Antibody Fv variants against a DUF2188 domain-containing protein

The target is a DUF2188 domain-containing protein from Thermomonosporaceae, and the binder is an antibody Fv. The site spans a helical face of the target and a neighboring turn between strands.

Target sequence: MALEITKTTMTATLNDKVIATGTRTPTGWHVTTWPTPLDRNAAITALSLAERIITHGEDDPCVIEWRRELAHG

Starting design: VH: EVQLVQSGAEVKKPGSSVKVSCKASGGFFLIYAMSWVRQAPGQGLEWMGGIIPIYGLANYAQKFQGRVTITADESTSTAYMELSSLRSEDTAVYYCAREGQKRPWFDSWGQGTLVTVSS VL: NFMLTQPHSVSESPGKTVTISCTRSSGSISSYNAYWYQQRPGSAPTTVIYRGNQRPSGVPDRFSGSIDSSSNSASLTISGLKTEDEADYYCQSYDIYEYFIVFGGGTKLTVL

Modelled complex:
Amino acid sequence: MALEITKTTMTATLNDKVIATGTRTPTGWHVTTWPTPLDRNAAITALSLAERIITHGEDDPCVIEWRRELAHG
Amino acid sequence: EVQLVQSGAEVKKPGSSVKVSCKASGGFFLIYAMSWVRQAPGQGLEWMGGIIPIYGLANYAQKFQGRVTITADESTSTAYMELSSLRSEDTAVYYCAREGQKRPWFDSWGQGTLVTVSS
Amino acid sequence: NFMLTQPHSVSESPGKTVTISCTRSSGSISSYNAYWYQQRPGSAPTTVIYRGNQRPSGVPDRFSGSIDSSSNSASLTISGLKTEDEADYYCQSYDIYEYFIVFGGGTKLTVL
């Protein structure tokens, strides 16, 4: 799994397929798998969450906890 | 409830390096960022940098870029901060702090590690 | 880059109320929020306020926080002052795009 971060974009790739991206907006980072703007570290978390859902499923303890954290942040 | 336990005090000579550890217990490690904050005697808090353990992604305050390295060991739930090319003005208490569920705030702090740099 | 400015010291009598200010030099404090830490001598800091006005579990409700958008400042208010509240208080904020953290210079609270 690869994560590429530039000044303006983020790209998460799993098995040569893009699974999520982030772009800068006036209100923060927009991640394709998350409905609200995020700061940089929360955006990285959202990209990690997208991969973890694929590899471990929705019931994974980290998926549950990371989703909760992002919802509060 | 997470607890953060740091390695013991160190006395170092100028020009050397120091590596401080911070072991997390009682909580999840991978999903929370770990930061390092220092405090020189009689001075305020100064953020040095932090790491997101799940990807091993660290970022650093500009002042420390090039001298500080922050790492994490998932298997032991331990974060590390290494500061190189030590000077007397690096004498400080070094804290690790974990970000809370409601980022970006520090919900848990280590006990601090005194690093003294002297000839 | 931005700075957080706090008064160097404040003092007040037991039972009274004190307010500690924290002014952000650039970028909207209401968008980036503010966080407050208490540090007693010889101890690690502990969080008393997050997201401008929220208290962690175990923090007394006599600690409150607020945001004033017009002055671009945050405030920590401590009512019913106790001698145990004598400590240094730091505000903290951050940058959402590059994610770096800034502390204020700290305020020494003396309870006389």
């Amino acid at each position: 799994m690869a994560l590429e971060i530039t000044k303006t974009t983020m790209t998460a790739t799993l098995n040569d397929k893009v699974i999520a991206t982030g772009t800068r907006t006036p209100t923060g980072w927009h991640v394709t798998t998350w409905p609200t703007p995020l700061d940089r570290n929360a955006a990285i978390t959202a990209l990690s969450l997208a991969e973890r859902i694929i590899t471990h499923g929705e019931d994974d303890p980290c998926v549950i906890e990371w989703r909760r954290e992002l919802a509060h942040g | 409830e997470v607890q953060l336990v740091q390695s013991g005090a160190e006395v170092k000579k100028p020009g050397s390096s120091v590596k401080v550890s911070c072991k997390a217990s009682g909580g999840f490690f991978l999903i929370y960022a770990m930061s390092w904050v220092r405090q020189a005697p009689g001075q305020g808090l100064e953020w040095m940098g932090g790491i997101i353990p799940i990807y091993g992604l660290a970022n650093y305050a500009q002042k420390f870029q090039g001298r500080v390295t922050i790492t994490a060991d998932e298997s032991t739930s331990t974060a590390y901060m290494e500061l190189s090319s030590l000077r007397s003005e690096d004498t400080a208490v070094y804290y690790c702090a974990r970000e809370g569920q409601k980022r970006p705030w520090f919900d848990s702090w280590g006990q601090g590690t005194l690093v003294t740099v002297s000839s | 880059n931005f700075m957080l400015t706090q008064p160097h010291s404040v003092s007040e009598s037991p039972g009274k109320t004190v307010t500690i200010s924290c002014t952000r030099s650039s970028g909207s404090i209401s968008s980036y929020n503010a966080y407050w830490y208490q540090q007693r001598p010889g101890s690690a800091p502990t969080t008393v306020i997050y997201r401008g006005n929220q208290r962690p579990s175990g923090v007394p409700d006599r600690f409150s926080g607020s945001i004033d958008s017009s002055s671009n400042s945050a405030s920590l208010t401590i009512s019913g002052l106790k001698t145990e509240d004598e400590a240094d208080y730091y505000c903290q904020s951050y940058d959402i795009y590059e994610y770096f953290i800034v502390f204020g210079g700290g305020t020494k609270l003396t309870v006389l």

Binder residues carry H: for the heavy chain or L: for the light chain, target residues have no prefix, and numbering is sequential along each chain. The heavy chain faces the helices around Ile44 and Trp66, while the light chain meets Arg24 to Trp29 and Asp39 to Asn41. All structures and outcomes here are computed, and none has been tested in the laboratory.

1. What does H:Arg103Tyr do in CDR-H3? Computed binding stays about level, and the starting design is retained. The arginine forms a salt bridge with Glu69 and hydrogen bonds to Thr45 and the Asn41 backbone, whereas tyrosine only grazes Asp39 and Gly73. H:Gln101 picks up a hydrogen bond to Thr45, which may help offset the loss.

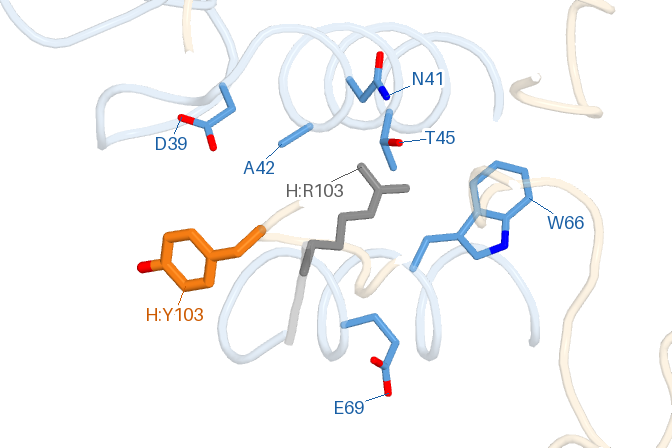
H:Arg103Tyr, with the old side chain gray, the new one orange, and target residues including Asn41, Thr45 and Glu69 blue. These views use one predicted model apiece and draw its polar contacts as dashes; the discussion ignores those that don't recur across predictions.

2. How does H:Ile31Leu/L:Tyr97Arg fare? The pair is predicted to destabilize the complex greatly and is dropped. Beforehand, H:Ile31 rests against Trp66, and L:Tyr97 hydrogen bonds to the backbone of Thr25, Pro26 and Gly28. The variant cannot be placed reliably on the target, so its contacts are unknown, and neither substitution can be blamed alone.

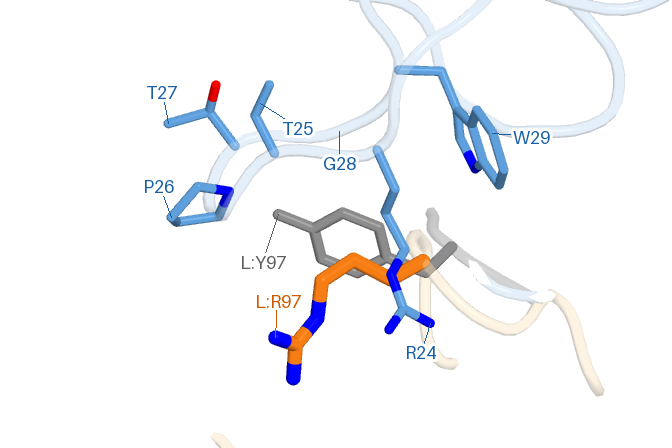
L:Tyr97Arg with the target stretch from Arg24 to Trp29.

3. What follows from H:Tyr55Ala in CDR-H2? Computed binding goes up sharply, making this the best design so far. Tyrosine lies against Met1, Leu3, Ile44 and Ser48, a surface that alanine hardly reaches. Among other shifts, H:Ile54 moves from Trp66 to Thr45 and Leu49, and H:Leu30 meets Cys62. The bulky ring may have kept its neighbors from settling against the helices.

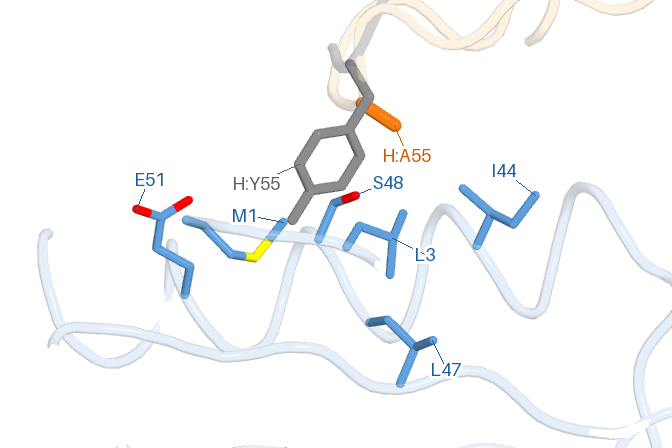
H:Tyr55Ala beside Met1, Leu3, Ile44 and Ser48.

4. With H:Ala55 in place, what is the effect of H:Ile52Asp? It is predicted to diminish binding severely, so isoleucine stays. Isoleucine fits against Asn41 and Ile44, while aspartate scarcely meets either, and CDR-H1 loses contacts with Thr45 and Cys62. A carboxylate is costly to remove from water and probably suits the nonpolar surface of Ile44 poorly.

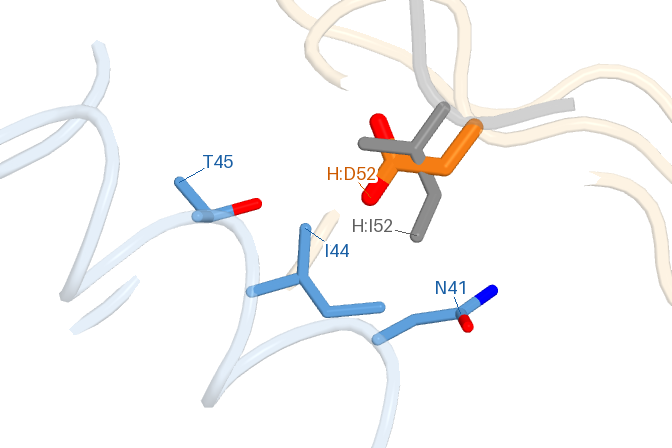
H:Ile52Asp facing Asn41, Ile44 and Thr45.

5. What happens with H:Ile52Tyr/L:Ile96His? Computed binding goes down steeply, and neither is kept. Tyrosine preserves the contacts with Asn41 and Ile44 and adds a hydrogen bond to Thr45, while histidine keeps those with Asp39 and the Arg40 backbone. However, CDR-H1 gives up contacts at Pro61 and Cys62 for others at Glu69. That shift may be the cost, though it cannot be assigned to one substitution.

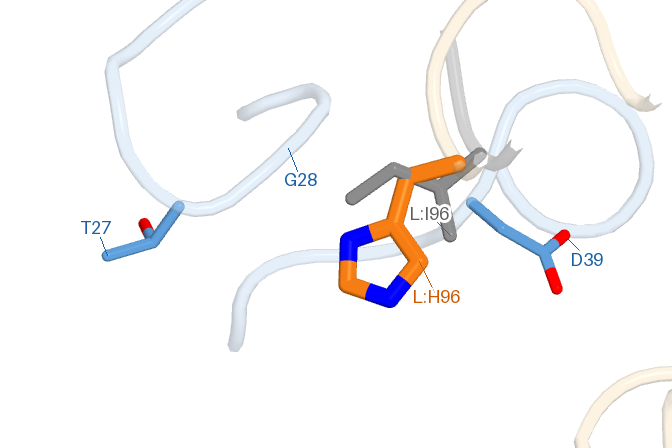
L:Ile96His near Thr27, Gly28 and Asp39.

6. How does the complex respond to H:Ile31Arg/L:Ile96Phe? The pair is predicted to destabilize it and is set aside. H:Ile31 nestles among Thr45, Cys62, Glu65 and Trp66; arginine makes a salt bridge with Glu65 but otherwise holds only Trp66. Phenylalanine extends the light chain's reach to Thr27 and Gly28. These gains may not repay the packing lost elsewhere at Leu49, Pro61 and Cys62.

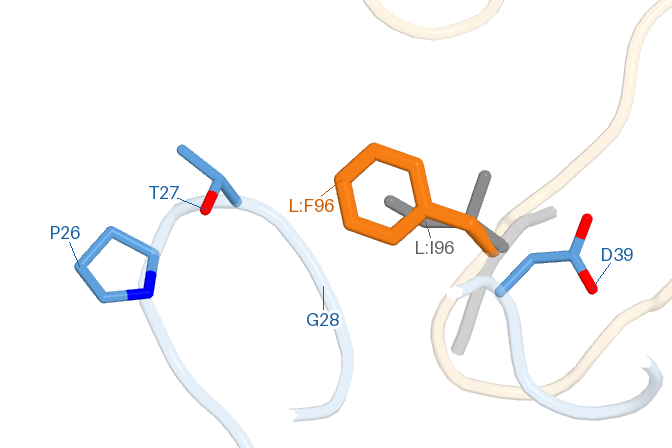
L:Ile96Phe with Pro26, Thr27, Gly28 and Asp39.

7. What comes of H:Arg103Asp? It is predicted to boost binding and joins H:Ala55 in the best design so far. In this background the arginine already lacks its Glu69 salt bridge and merely brushes the target. Aspartate also makes little contact, but L:Tyr94 gains a hydrogen bond to Asp39 and H:Ile31 trades Thr45 for Leu49. The benefit may be indirect, since aspartate's own contacts do not explain it.

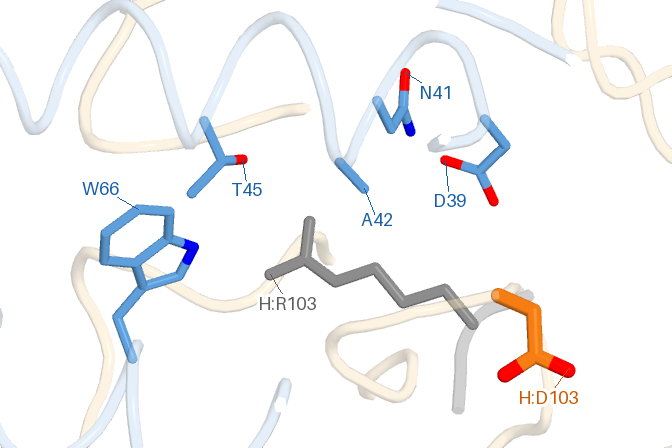
H:Arg103Asp shown with Asp39, Asn41, Ala42 and Trp66.

8. What does H:Lys102Ala do next door? Computed binding goes down, so lysine remains. Lysine lies along Leu70 and Gly73 and hydrogen bonds to the Leu70 backbone, whereas alanine touches only Gly73. The light chain also loses polar contacts, including the salt bridge from L:Glu98 to Arg24. A long side chain seems useful for reaching the end of this helix.

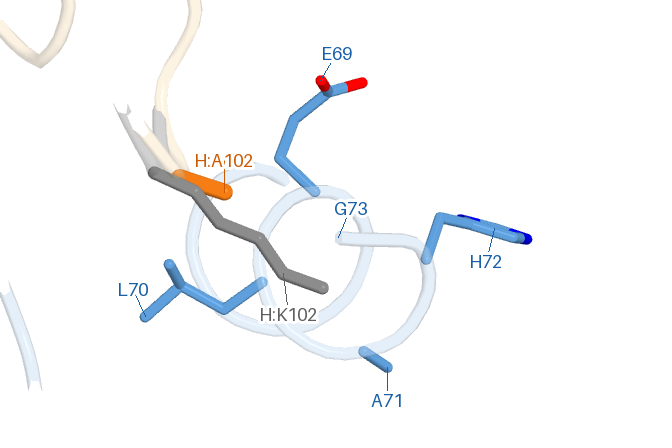
H:Lys102Ala by the target's end, from Glu69 to Gly73.

9. Where does H:Gln101Ala/L:Tyr99Ser lead? The pair is predicted to stabilize the complex, and both enter the best design so far. Alanine gives up glutamine's contact with Trp66 but stays against Glu69. In CDR-L3, tyrosine's packing along Asp39, Arg40 and Asn41 gives way to serine's hydrogen bonds with Arg40 and Asn41, and H:Glu99 regains a hydrogen bond to Asn41. A small hydroxyl side chain plausibly suits this polar patch, although either substitution could account for the gain.

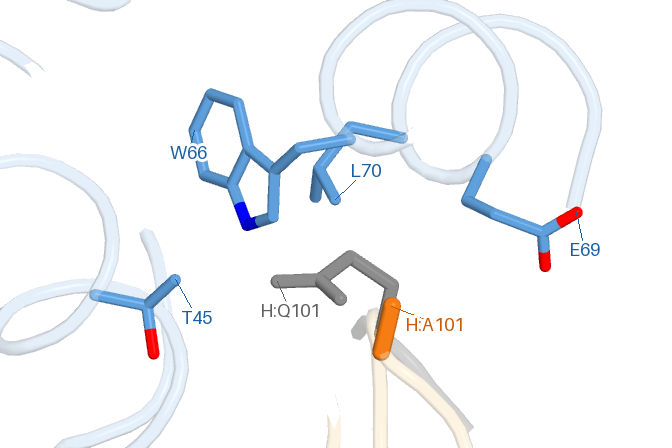
H:Gln101Ala among Thr45, Trp66, Glu69 and Leu70.

10. How does L:Arg51Tyr fare in CDR-L2? Predicted binding is essentially unchanged, and arginine is retained. Its hydrogen bond to the Gly73 backbone is exchanged for tyrosine packing against the same residue. H:Asp103 also gains a backbone hydrogen bond to Asp39, at the price of bringing like charges together. These effects may roughly cancel.

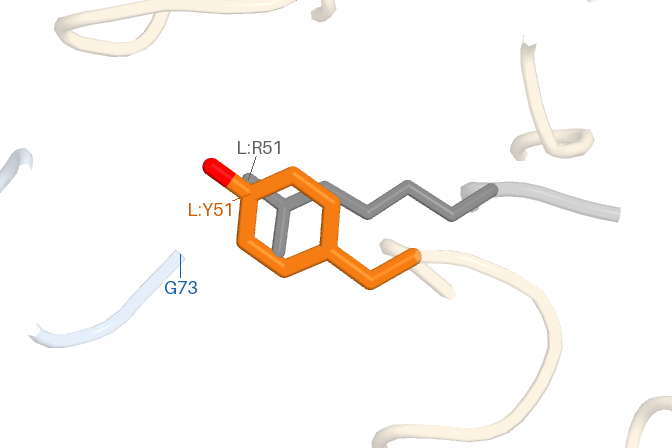
L:Arg51Tyr next to Gly73.

11. What is the effect of L:Tyr32Ser in CDR-L1? Computed binding holds about steady, and the substitution is not adopted. Neither side chain has a lasting contact with the target, which probably explains the tolerance. CDR-L3 gains hydrogen bonds to Asp39 and the Asn41 backbone without any evident benefit.

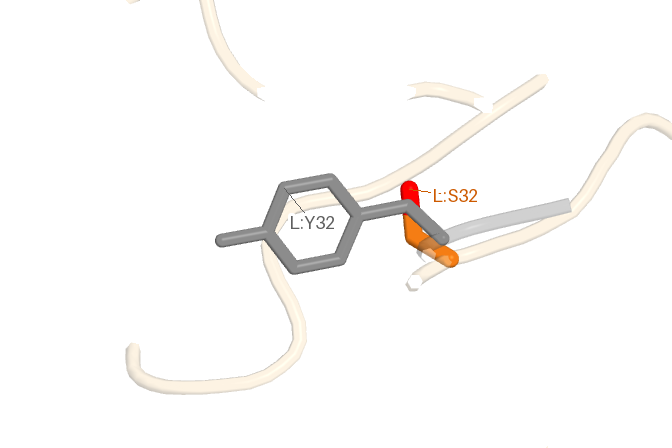
L:Tyr32Ser, with no target residue near enough to be drawn.

12. What follows from H:Tyr32Ser/H:Glu99Asp? Together they are predicted to diminish binding greatly, and both are dropped. Tyrosine hydrogen bonds to Glu65 and leans on Glu69, but serine holds neither. Aspartate, a methylene shorter than glutamate, loses the hydrogen bond to Asn41. Lost reach is a likely cause, and a new salt bridge from H:Arg98 to Glu69 does not rescue the pair.

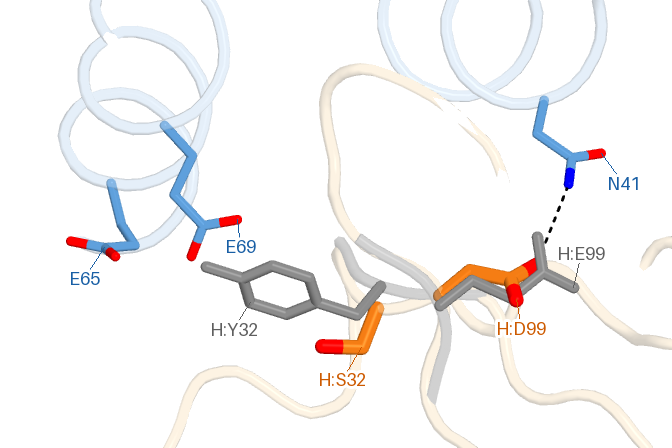
H:Tyr32Ser/H:Glu99Asp with Asn41, Glu65 and Glu69.

13. What happens with H:Phe28Ile/H:Lys102Arg? Modelled binding is much the same, so the best design so far stands. Isoleucine covers Pro61, Cys62 and Glu65 as phenylalanine does, and arginine takes over lysine's place against Leu70 and Gly73. Keeping one position hydrophobic and the other long and basic appears to preserve their roles.

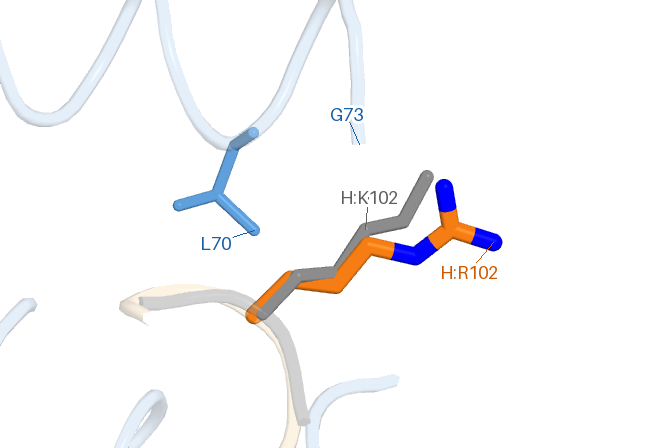
H:Lys102Arg alongside Leu70 and Gly73.

14. What does H:Tyr32Asn do? It is predicted to destabilize the complex, and tyrosine stays. Asparagine can form hydrogen bonds, but here it keeps no steady hold on Glu65 or Glu69, and H:Ile31 loses Thr45. As with serine in round 12, a short polar side chain seems unable to span the distance that the tyrosine ring covers.

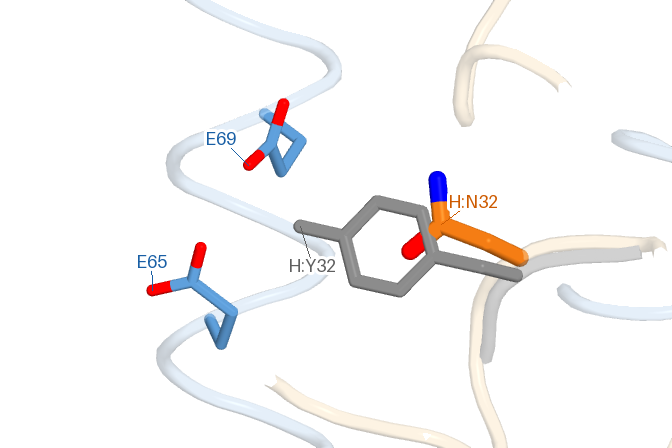
H:Tyr32Asn opposite Glu65 and Glu69.

15. How does H:Ile31Tyr/H:Ala33Ser turn out? Computed binding goes down by a wide margin, and the pair is discarded. Isoleucine sits between the helices, touching Thr45, Leu49, Cys62, Glu65 and Trp66. Tyrosine keeps Trp66 but turns toward Ser48 and hydrogen bonds to Arg52, while H:Phe28 and H:Leu30 lose contacts. Position 33 has little contact either way, so the ring may be displacing the loop, though this round does not isolate it.

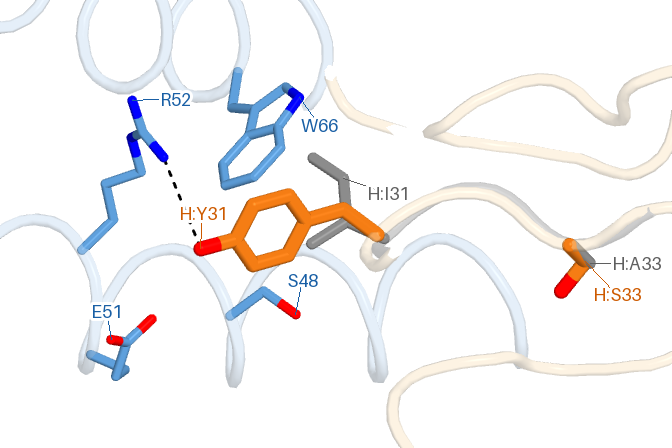
H:Ile31Tyr/H:Ala33Ser near Ser48, Arg52 and Trp66, with the old binder laid onto the new pose.

16. What comes of L:Tyr97Thr? Predicted binding hardly moves, and tyrosine is kept. Threonine loses the hydrogen bonds to the backbone of Thr25, Pro26 and Gly28, but forms one with Arg24 and rests against Arg24, Gly28 and Trp29. The hydrogen bond from its own backbone to Trp29 persists, suggesting that the loop can hold this turn with quite different side chains.

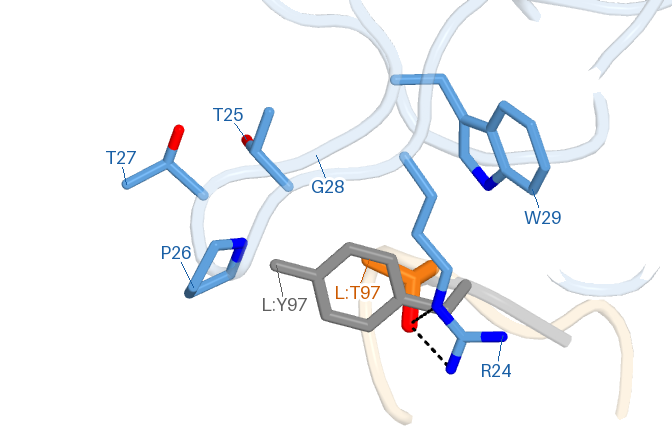
L:Tyr97Thr at the turn between Arg24 and Trp29.

17. Where does H:Leu57Gly/L:Tyr94Leu lead? The pair is predicted to diminish binding sharply and is not carried forward. H:Leu57 covers Ile44 and L:Tyr94 lies against Asp39, and neither replacement maintains contact with the target. Glycine may also loosen CDR-H2, but the share of each substitution is unknown.

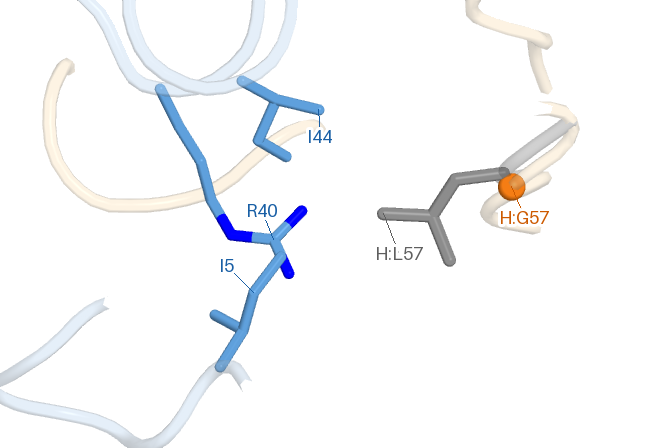
H:Leu57Gly near Ile5, Arg40 and Ile44.

The best design overall is that of round 9, carrying H:Tyr55Ala/H:Gln101Ala/H:Arg103Asp/L:Tyr99Ser. Its computed binding is far better than that of the starting design, and its interface is predicted with confidence.

Final design: VH: EVQLVQSGAEVKKPGSSVKVSCKASGGFFLIYAMSWVRQAPGQGLEWMGGIIPIAGLANYAQKFQGRVTITADESTSTAYMELSSLRSEDTAVYYCAREGAKDPWFDSWGQGTLVTVSS VL: NFMLTQPHSVSESPGKTVTISCTRSSGSISSYNAYWYQQRPGSAPTTVIYRGNQRPSGVPDRFSGSIDSSSNSASLTISGLKTEDEADYYCQSYDIYESFIVFGGGTKLTVL

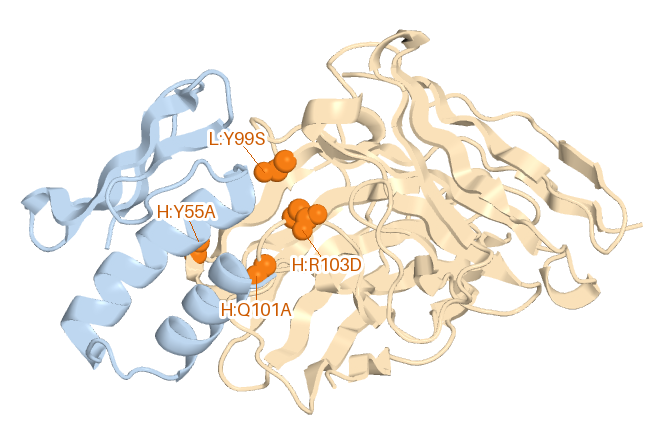
The whole final complex, with the target pale blue, the binder pale orange and the side chains that differ from the start as orange spheres.

What does this target want from a binder? The predictions favor hydrophobic side chains fitted closely to its helices: H:Ile31 between them, H:Ile52 and H:Leu57 over Ile44, H:Ile54 by Leu49, and H:Phe28 and H:Leu30 around Cys62. Beside these, they prefer a small alanine to tyrosine at H:55. They also favor polar side chains with enough reach, namely H:Tyr32 at Glu65, a long basic residue at H:102 by Leu70, and possibly H:Glu99 at Asn41. Aspartate is preferred to arginine at H:103, despite making little contact.

On the light chain, the favored design holds Trp29 and Arg40 through the CDR-L3 backbone, with either tyrosine or threonine serving at L:97. The small residues L:Ser99 and H:Ala101 are favored as a pair. The predictions argue against aspartate at H:52 and against shortening H:Tyr32 or H:Lys102. Paired substitutions also caution, less directly, against bulky residues at H:31 or H:52 and against stripping the contacts of H:Leu57 and L:Tyr94. A new hydrogen bond or salt bridge is generally not favored when it comes at the expense of packing against the helices.